The target was ThiS from Sphingomonadales, a small sulfur carrier protein of thiamine biosynthesis. The site in question was a patch of beta strands and loops, together with the glycine-rich C-terminal tail.

Target sequence: MEKPYMAAGRQAQRRLMVYDGTASIRVNGSHRRVRQGMTVAELALELGLEPTRVAVERNLEIVPRSTLAEVVIQDGDDFEIVTFVGGG

The starting binder was a helical minibinder of 93 residues: MSEKEKEFREFEKILKAFRRMLRRMIKKGPSDERIRELLEEFEELVEDFPEEEKNLFNNFVNALEASGFSLKELEKDYKKLMEDFEEEYEKSQ

Here is the predicted structure of the unmutated complex.
């Protein structure tokens, strides 16, 4: 049988179109999915953090805070994001 | 909470973030360039802190450089750093 074919339960519904519309990433050790095209600044906002008040490591490289809005998240990205605040 | 307490809490968060990010780099096989970039980012973050706190950070970095950024030395040096930080915090109360 050269091609496994399953007429019932068609694999097309499970073609994982979610992969075309989302990215699977890791943030601080936990897996999560985000929409394709999301920037690191938008990710910080989704986490309830201020993009101007975070330090971000992406795939073991620092992402300068001035560039967070320009960096588009890719599938498989591994983030360490921490926040800090001055004066409360 | 006093401004000094807020400042120490903020500095503590910076130290914890630095240790976490550096540890990740070391575990995955450190590269000199990636570590240098991390140091530069955190040197900027601590630049406006009082000299005694900057000295704590700088002594920690110097110890790590002297040991070649090994994972074992990182944990030992971090423990000493946090002990010295707590002493500095208590002196400021």
């Amino acid at each position: 049988m050269e091609k496994p074919y399953m007429a019932a339960g068609r694999q097309a519904q499970r073609r994982l179109m979610v992969y075309d519309g989302t990215a699977s990433i890791r943030v601080n050790g936990s897996h999560r999915r985000v929409r394709q095209g999301m920037t690191v600044a938008e990710l910080a906002l989704e986490l309830g953090l201020e993009p101007t008040r975070v330090a971000v490591e992406r795939n073991l490289e620092i992402v300068p805070r001035s560039t967070l809005a320009e960096v588009v998240i890719q599938d498989g990205d591994d983030f360490e994001i921490v926040t800090f605040v001055g004066g409360g | 909470m006093s401004e000094k307490e807020k400042e120490f809490r903020e500095f503590e968060k910076i130290l914890k973030a630095f240790r976490r990010m550096l540890r990740r780099m070391i575990k995955k096989g450190p590269s000199d360039e990636r570590i240098r970039e991390l140091l530069e980012e955190f040197e900027e973050l601590v630049e406006d802190f009082p000299e005694e706190e900057k000295n704590l950070f700088n002594n920690f970095v110097n110890a790590l450089e002297a040991s070649g950024f090994s994972l074992k030395e990182l944990e030992k040096d971090y423990k000493k750093l946090m002990e010295d930080f707590e002493e500095e915090y208590e002196k400021s109360q």

Nothing here was measured at the bench, and all the structures and outcomes are computed predictions. At each step, a script introduced one or more mutations into the parent, meaning the best design so far, and the variant was compared with that parent. Mutated positions always belong to the binder. The starting design could not be placed on ThiS with confidence, so its residues had no dependable contacts.

The first step changed lysine 13 to tyrosine in helix 1, where the lysine had no known partner. In silico the variant was level with the parent, and it was not kept. Trading a flexible positive charge for an aromatic ring left the binding mode unresolved.

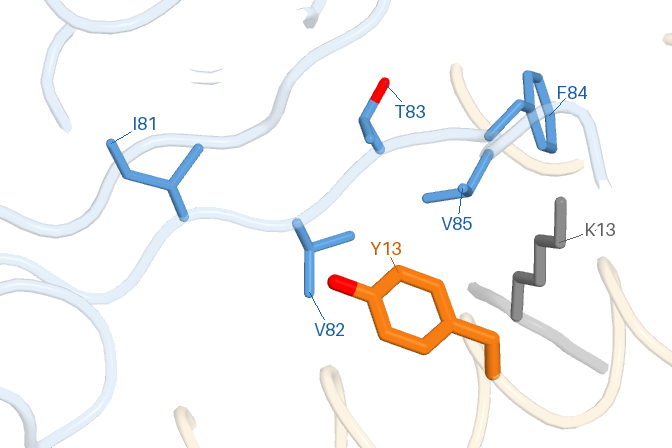
Lysine 13 to tyrosine near target residues Ile81 to Val85, with the old side chain in gray, the new one in orange and the target's residues in blue. The close-ups each come from a single predicted structure, whose polar contacts are dashed; a bond that most other predictions lack is treated as absent in the text.

Step 2 took methionine 21 to glutamate, also in helix 1 and also without established contacts. This variant underperformed in silico. Its placement stayed uncertain, so any reason is a guess, but a charge may have been unwelcome where a hydrophobic side chain had been.

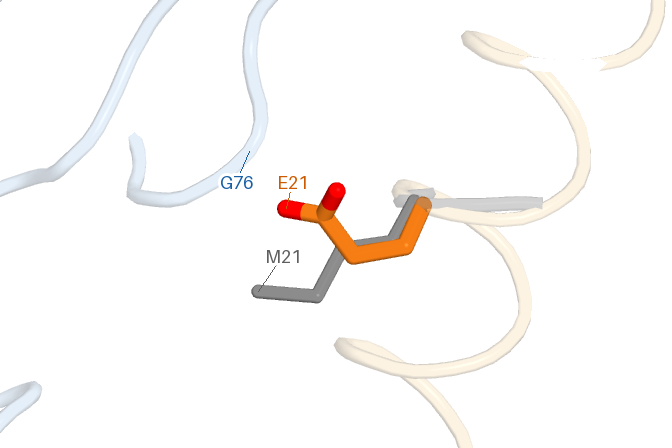
Methionine 21 to glutamate near the target's Gly76, with the old binder superimposed on the new pose.

Step 3 combined glutamate 10 to asparagine in helix 1, proline 30 to alanine in the following loop, and phenylalanine 42 to histidine in helix 2. None of the old residues had an assignable contact. The combination underperformed the parent in silico. With no reliable complex to inspect, the loss could not be traced to any one mutation.

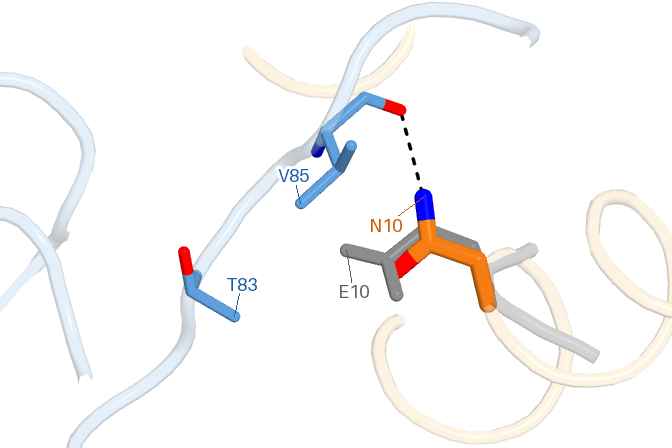
Glutamate 10 to asparagine beside the target's Thr83 and Val85, with the old binder overlaid on the new pose.

In step 4, lysine 27 to glutamate reversed a charge near the end of helix 1, where no partner was known. The computed result was a tie, and the parent stayed. The docking remained as ambiguous with a negative charge there as with a positive one.

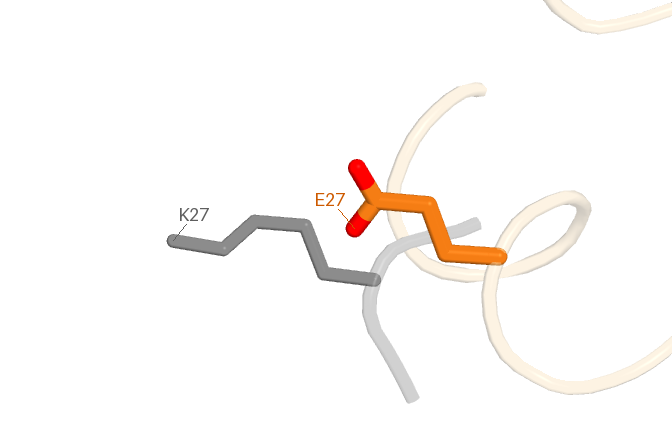
Lysine 27 to glutamate, with no target residue near enough to be drawn.

Step 5 was methionine 25 to lysine, at another helix 1 position with undefined contacts. In silico, the lysine version underperformed. No clear binding mode emerged, though giving up a hydrophobic side chain for a charged one may again have been the cost.

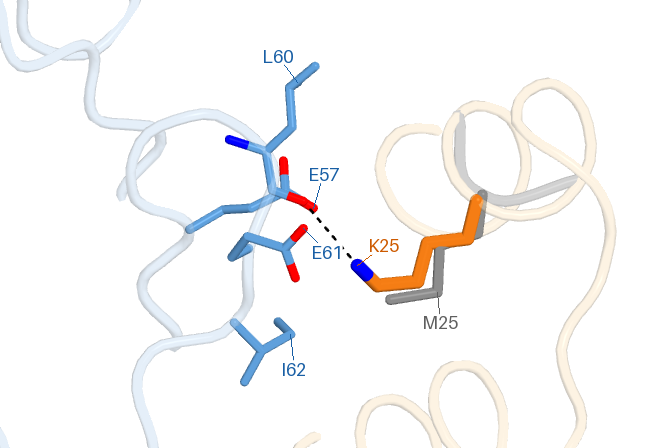
Methionine 25 to lysine near the target's Glu57, Leu60, Glu61 and Ile62, with the old binder laid over the new pose.

Step 6 tried glutamate 10 to glutamine, the glutamate still having no definite partner. The variant matched the parent in silico and was set aside. Removing the charge while keeping the size and polarity did not settle the binder on the target.

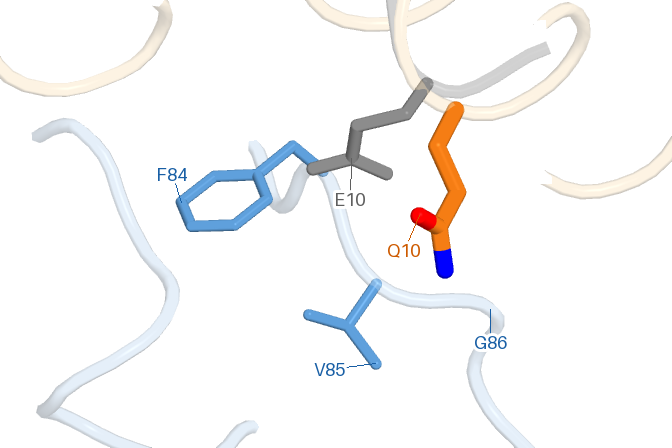
Glutamate 10 to glutamine beside the target's Phe84, Val85 and Gly86.

Step 7 brought together glutamate 10 to threonine and arginine 24 to tryptophan in helix 1, with arginine 34 to tyrosine in helix 2. What the old residues touched was unknown. The trio underperformed in silico. It swapped charged side chains for neutral ones, including bulky rings, but the uncertain model could not show which swap mattered.

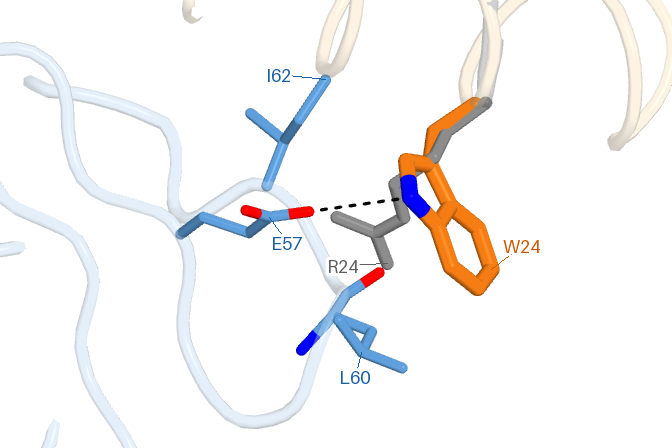
Arginine 24 to tryptophan near the target's Glu57, Leu60 and Ile62, with the old binder superimposed on the new pose.

Step 8 changed lysine 28 to arginine at the end of helix 1, where no contact had been established. Parent and variant came out about even in silico, so the parent was retained. This conservative exchange kept the positive charge and left the orientation in doubt.

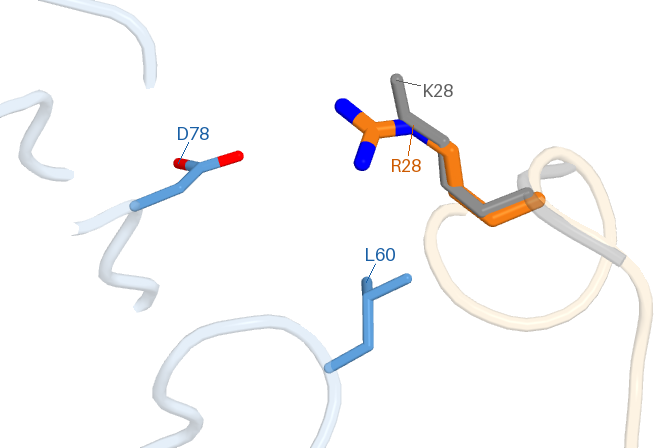
Lysine 28 to arginine near the target's Leu60 and Asp78.

For step 9 the mutations were glutamate 10 to asparagine, arginine 34 to alanine and, in helix 4, glutamate 90 to lysine. None of these positions had a trustworthy contact. Together they underperformed in silico, and there was still no dependable interface to explain why.

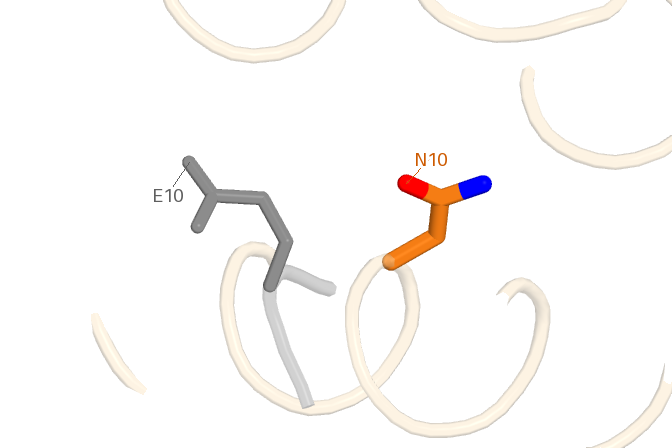
Glutamate 10 to asparagine, with the old binder overlaid on the new pose and no target residue within drawing range.

Step 10 shortened glutamate 10 to aspartate, from the same unplaced parent. It made no appreciable difference in silico and was dropped. Holding the negative charge closer to the helix produced no firm contacts.

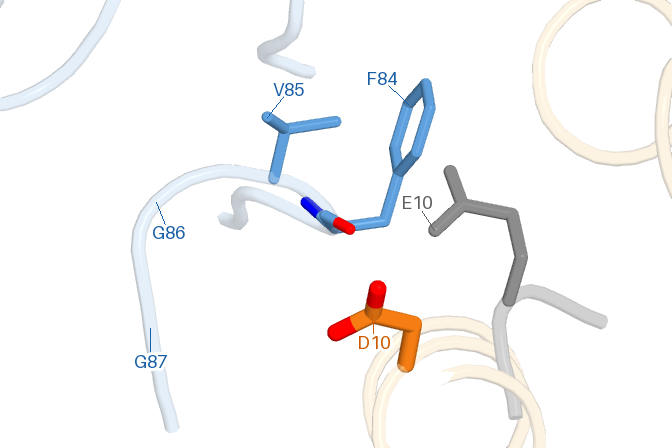
Glutamate 10 to aspartate alongside target residues Phe84 to Gly87.

Step 11 tested glutamate 10 to asparagine alone, again with no known contact to lose. This design ran level with the parent in silico, remained unplaced and was not kept. The result suggested that the losses in steps 3 and 9 came from the accompanying mutations or from their combination with the asparagine.

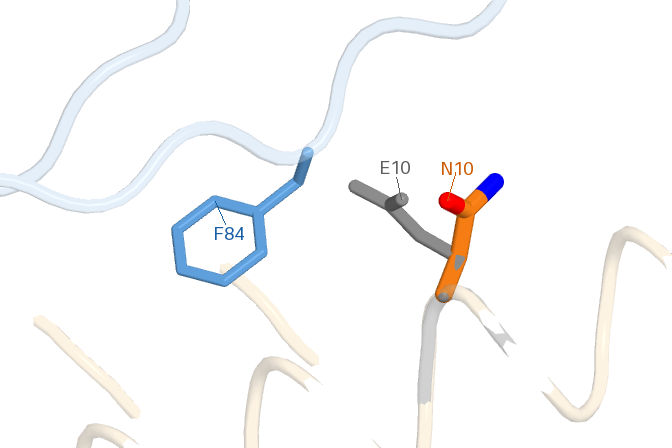
Glutamate 10 to asparagine near the target's Phe84, with the old binder laid over the new pose.

Step 12 took phenylalanine 42 to glutamate in helix 2, where the ring's contacts were undetermined. The glutamate underperformed in silico, and the complex stayed poorly defined. Histidine here had also been part of a losing variant, so the position may have needed a hydrophobic residue, for the binder's own core or for the target.

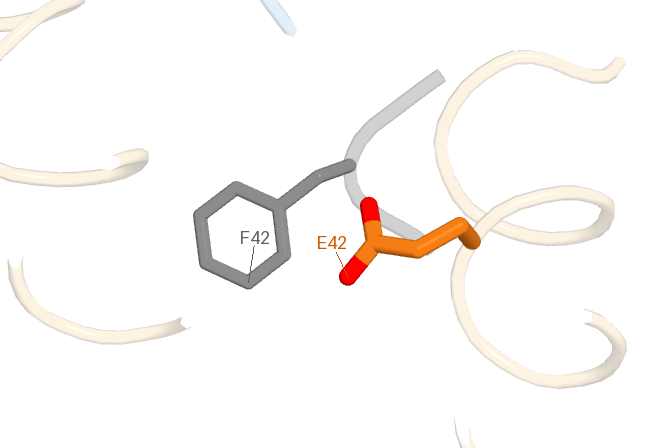
Phenylalanine 42 to glutamate, with the old binder superimposed on the new pose and no target residue close enough to show.

Step 13 joined glutamate 10 to phenylalanine with glutamate 41 to glutamine and leucine 45 to phenylalanine, the latter pair in helix 2. The old residues had no reliable partners. Compared in silico with the parent, the variant underperformed. The added aromatic bulk gave no convincing placement, and the individual effects could not be separated.

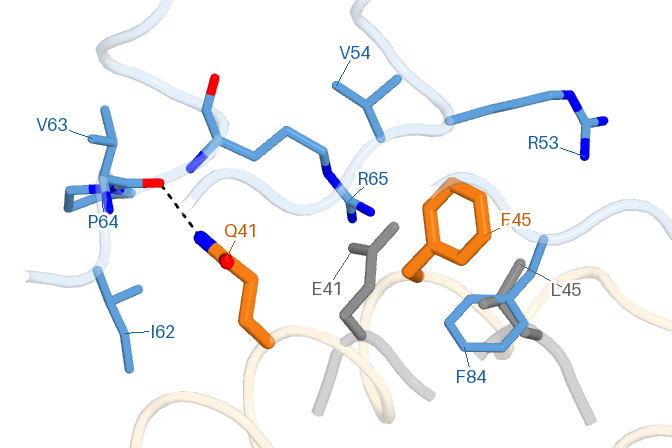
Leucine 45 to phenylalanine and glutamate 41 to glutamine near the target's Arg53, Ile62, Arg65 and Phe84, with the old binder overlaid on the new pose.

Step 14 was phenylalanine 49 to tyrosine, in the loop after helix 2, where the phenylalanine had no assignable contact. The variant outperformed the starting design in silico and became the parent. The binder could now be placed on ThiS, yet Tyr49 itself made no consistent contact with it, so the contacts did not explain the gain. Possibly the added hydroxyl made the ring more comfortable in a partly exposed loop.

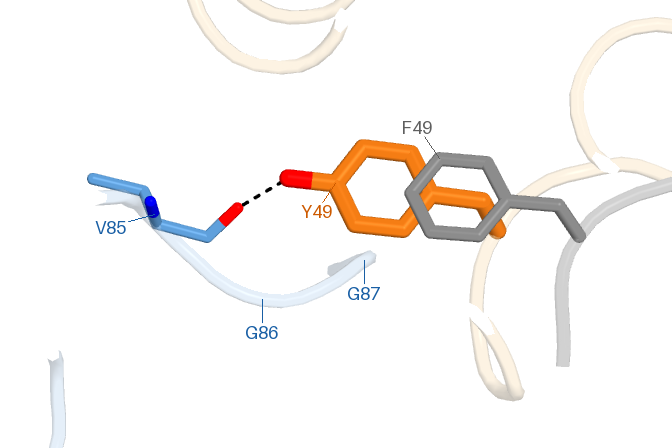
Phenylalanine 49 to tyrosine near the target's Val85, Gly86 and Gly87.

Step 15 combined alanine 17 to glycine in helix 1, leucine 38 to alanine in helix 2 and asparagine 62 to glutamate in helix 3. Ala17 had rested against the target's Val82 and Leu38 against the target's Ile62, while the binder's Asn62 had no persistent contact.

In silico this variant outperformed the parent by a wide margin, and all three mutations were carried forward. Gly17 only grazed Val82, Ala38 still lay against Ile62, and the binder's Glu62 had no regular partner. The new contacts appeared elsewhere, with the binder's Ile14 meeting the target's Val82, Met25 meeting Ile62 and Leu45 meeting Arg53. Smaller side chains at 17 and 38 may have let the helices settle closer, bringing neighboring hydrophobic residues into reach. Since none of the mutations was tested alone, the credit belonged to the set.

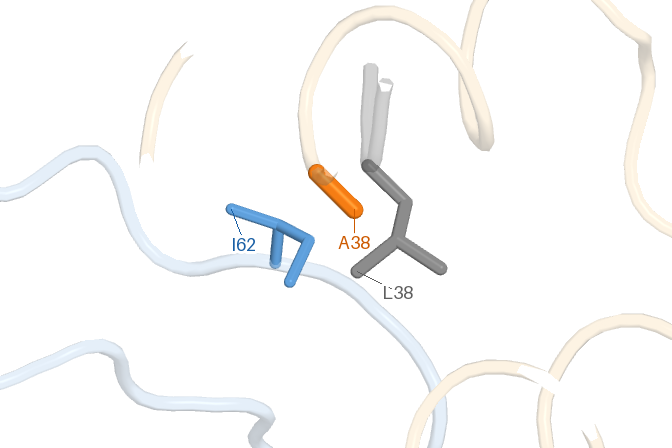
Leucine 38 to alanine next to the target's Ile62.

Step 16 made lysine 6 to isoleucine in helix 1, arginine 34 to glutamate in helix 2 and aspartate 48 to phenylalanine in the loop beyond it. Lys6 had touched the target's Gly88, Arg34 had packed and formed a salt bridge with the target's Glu61, and Asp48 had formed a salt bridge with the target's Arg53.

The variant underperformed in silico and was discarded. Neither Ile6 nor Phe48 held a contact, and Glu34 put a negative charge close to Glu61. Lost salt bridges and a new repulsion were plausible causes, although their shares were unknown.

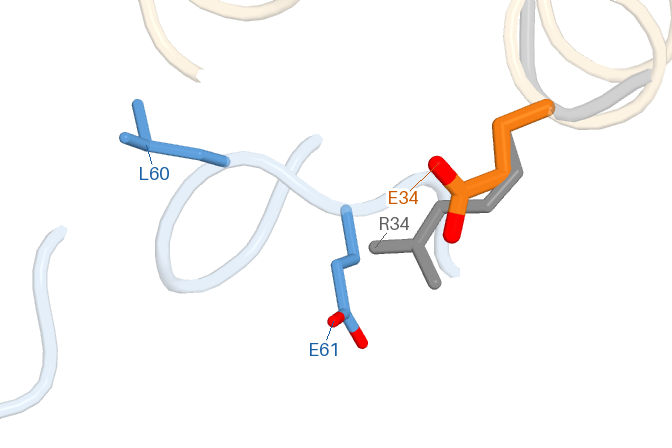
Arginine 34 to glutamate near the target's Leu60 and Glu61.

Step 17 changed phenylalanine 18 to isoleucine in helix 1, where the ring had only brushed the target's Val82. The isoleucine outperformed the parent in silico and was kept. Ile18 packed against the target's Phe84, and further contacts formed from the binder's Phe42 to the target's Ile62, Leu45 to Ala55 and Tyr49 to Gly86. In exchange, the binder's Arg34 stopped packing against Glu61, Glu41 against Pro64 and Leu45 against Val54. The smaller, branched side chain probably fitted Phe84 better and allowed the helices to shift across the hydrophobic patch.

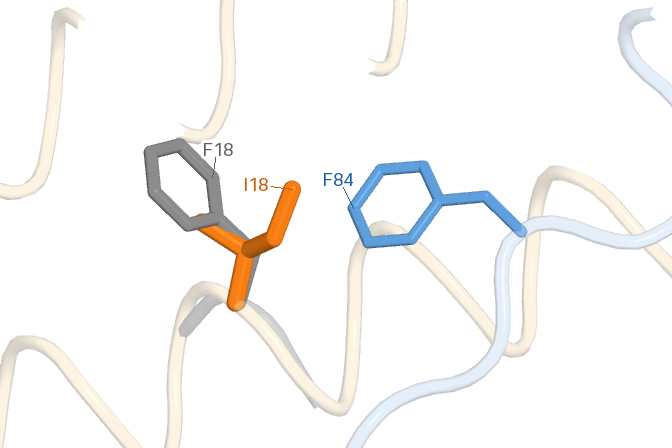
Phenylalanine 18 to isoleucine beside the target's Phe84.

Step 18 took lysine 13 to isoleucine, at a helix 1 position that had no lasting contact with ThiS. This variant underperformed badly in silico and was rejected. Ile13 found no partner either. The binder's Leu45 regained the target's Val54, but Tyr49 lost its hold on Gly86 and Gly87 in the tail. The effect was presumably indirect, perhaps because a beta-branched residue suited this helix poorly. Tyrosine, which lacks that branching, had been neutral here, though in a parent with no defined binding mode.

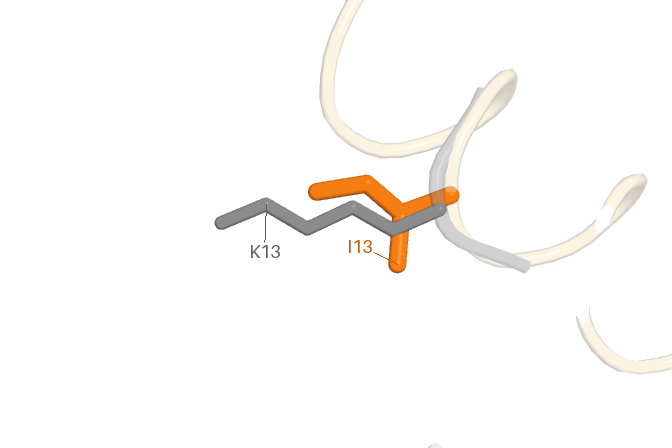
Lysine 13 to isoleucine, with no target residue close enough to appear.

Step 19 changed glutamate 10 to methionine in helix 1, where the glutamate had made only glancing contact with the target's Val85. In silico the methionine underperformed by a large margin, and the parent stood. The binder could no longer be positioned with confidence, which such a marginal contact did not explain. The position may have preferred a polar residue, since glutamine, aspartate and asparagine had each been tolerated alone, albeit in the unplaced starting design.

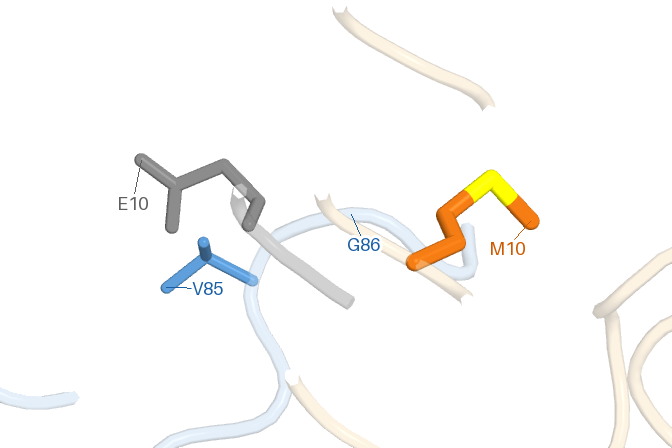
Glutamate 10 to methionine near the target's Val85 and Gly86, with the variant superimposed on the parent's pose.

The best design overall was the one from step 17. It carried alanine 17 to glycine, phenylalanine 18 to isoleucine, leucine 38 to alanine, phenylalanine 49 to tyrosine and asparagine 62 to glutamate. It far outperformed the starting design in silico, and its interface was predicted with confidence.

Final sequence: MSEKEKEFREFEKILKGIRRMLRRMIKKGPSDERIREALEEFEELVEDYPEEEKNLFNNFVEALEASGFSLKELEKDYKKLMEDFEEEYEKSQ

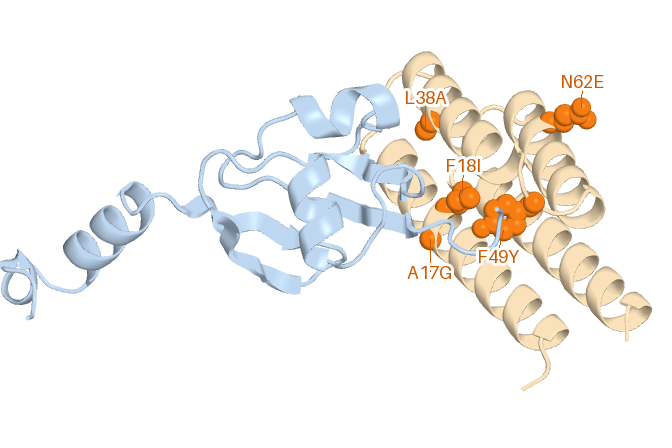
The whole final complex, with the target in pale blue, the binder in pale orange and the side chains that differ from the start as orange spheres.

For this target, the predictions favored a hydrophobic face built from helices 1 and 2. The binder's Met21 lay across the target's strands, touching Ala55 to Glu57 and Glu80 to Val82. The target's Phe84 was surrounded by the binder's Ile14, Ile18, Leu45, Val46 and Tyr49, and the target's Ile62 by Met25, Ala38, Glu41 and Phe42. Those contacts offered a likely explanation, in hindsight, for the poor results with charges at 21, 25 and 42. Modest size was favored too, with isoleucine preferred over phenylalanine at 18, and glycine at 17 and alanine at 38 arriving in the same successful set.

Around that face, the models favored complementary charges. The binder's Arg20 formed a salt bridge with the target's Glu80, and Arg24 with Glu57, Asp78 and Glu80. The binder's Glu41 and Glu44 paired with the target's Arg65, with Glu41 also hydrogen bonding to its backbone. Tyrosine suited position 49, where it lay along the target's tail and hydrogen bonded to the backbone of Gly87.

The predictions argued against charging the hydrophobic face and, more tentatively, against placing an acid beside the target's Glu61. They also favored keeping the binder's Glu10 and Lys13, where methionine and isoleucine, respectively, were very costly even though the original residues made little or no contact with ThiS.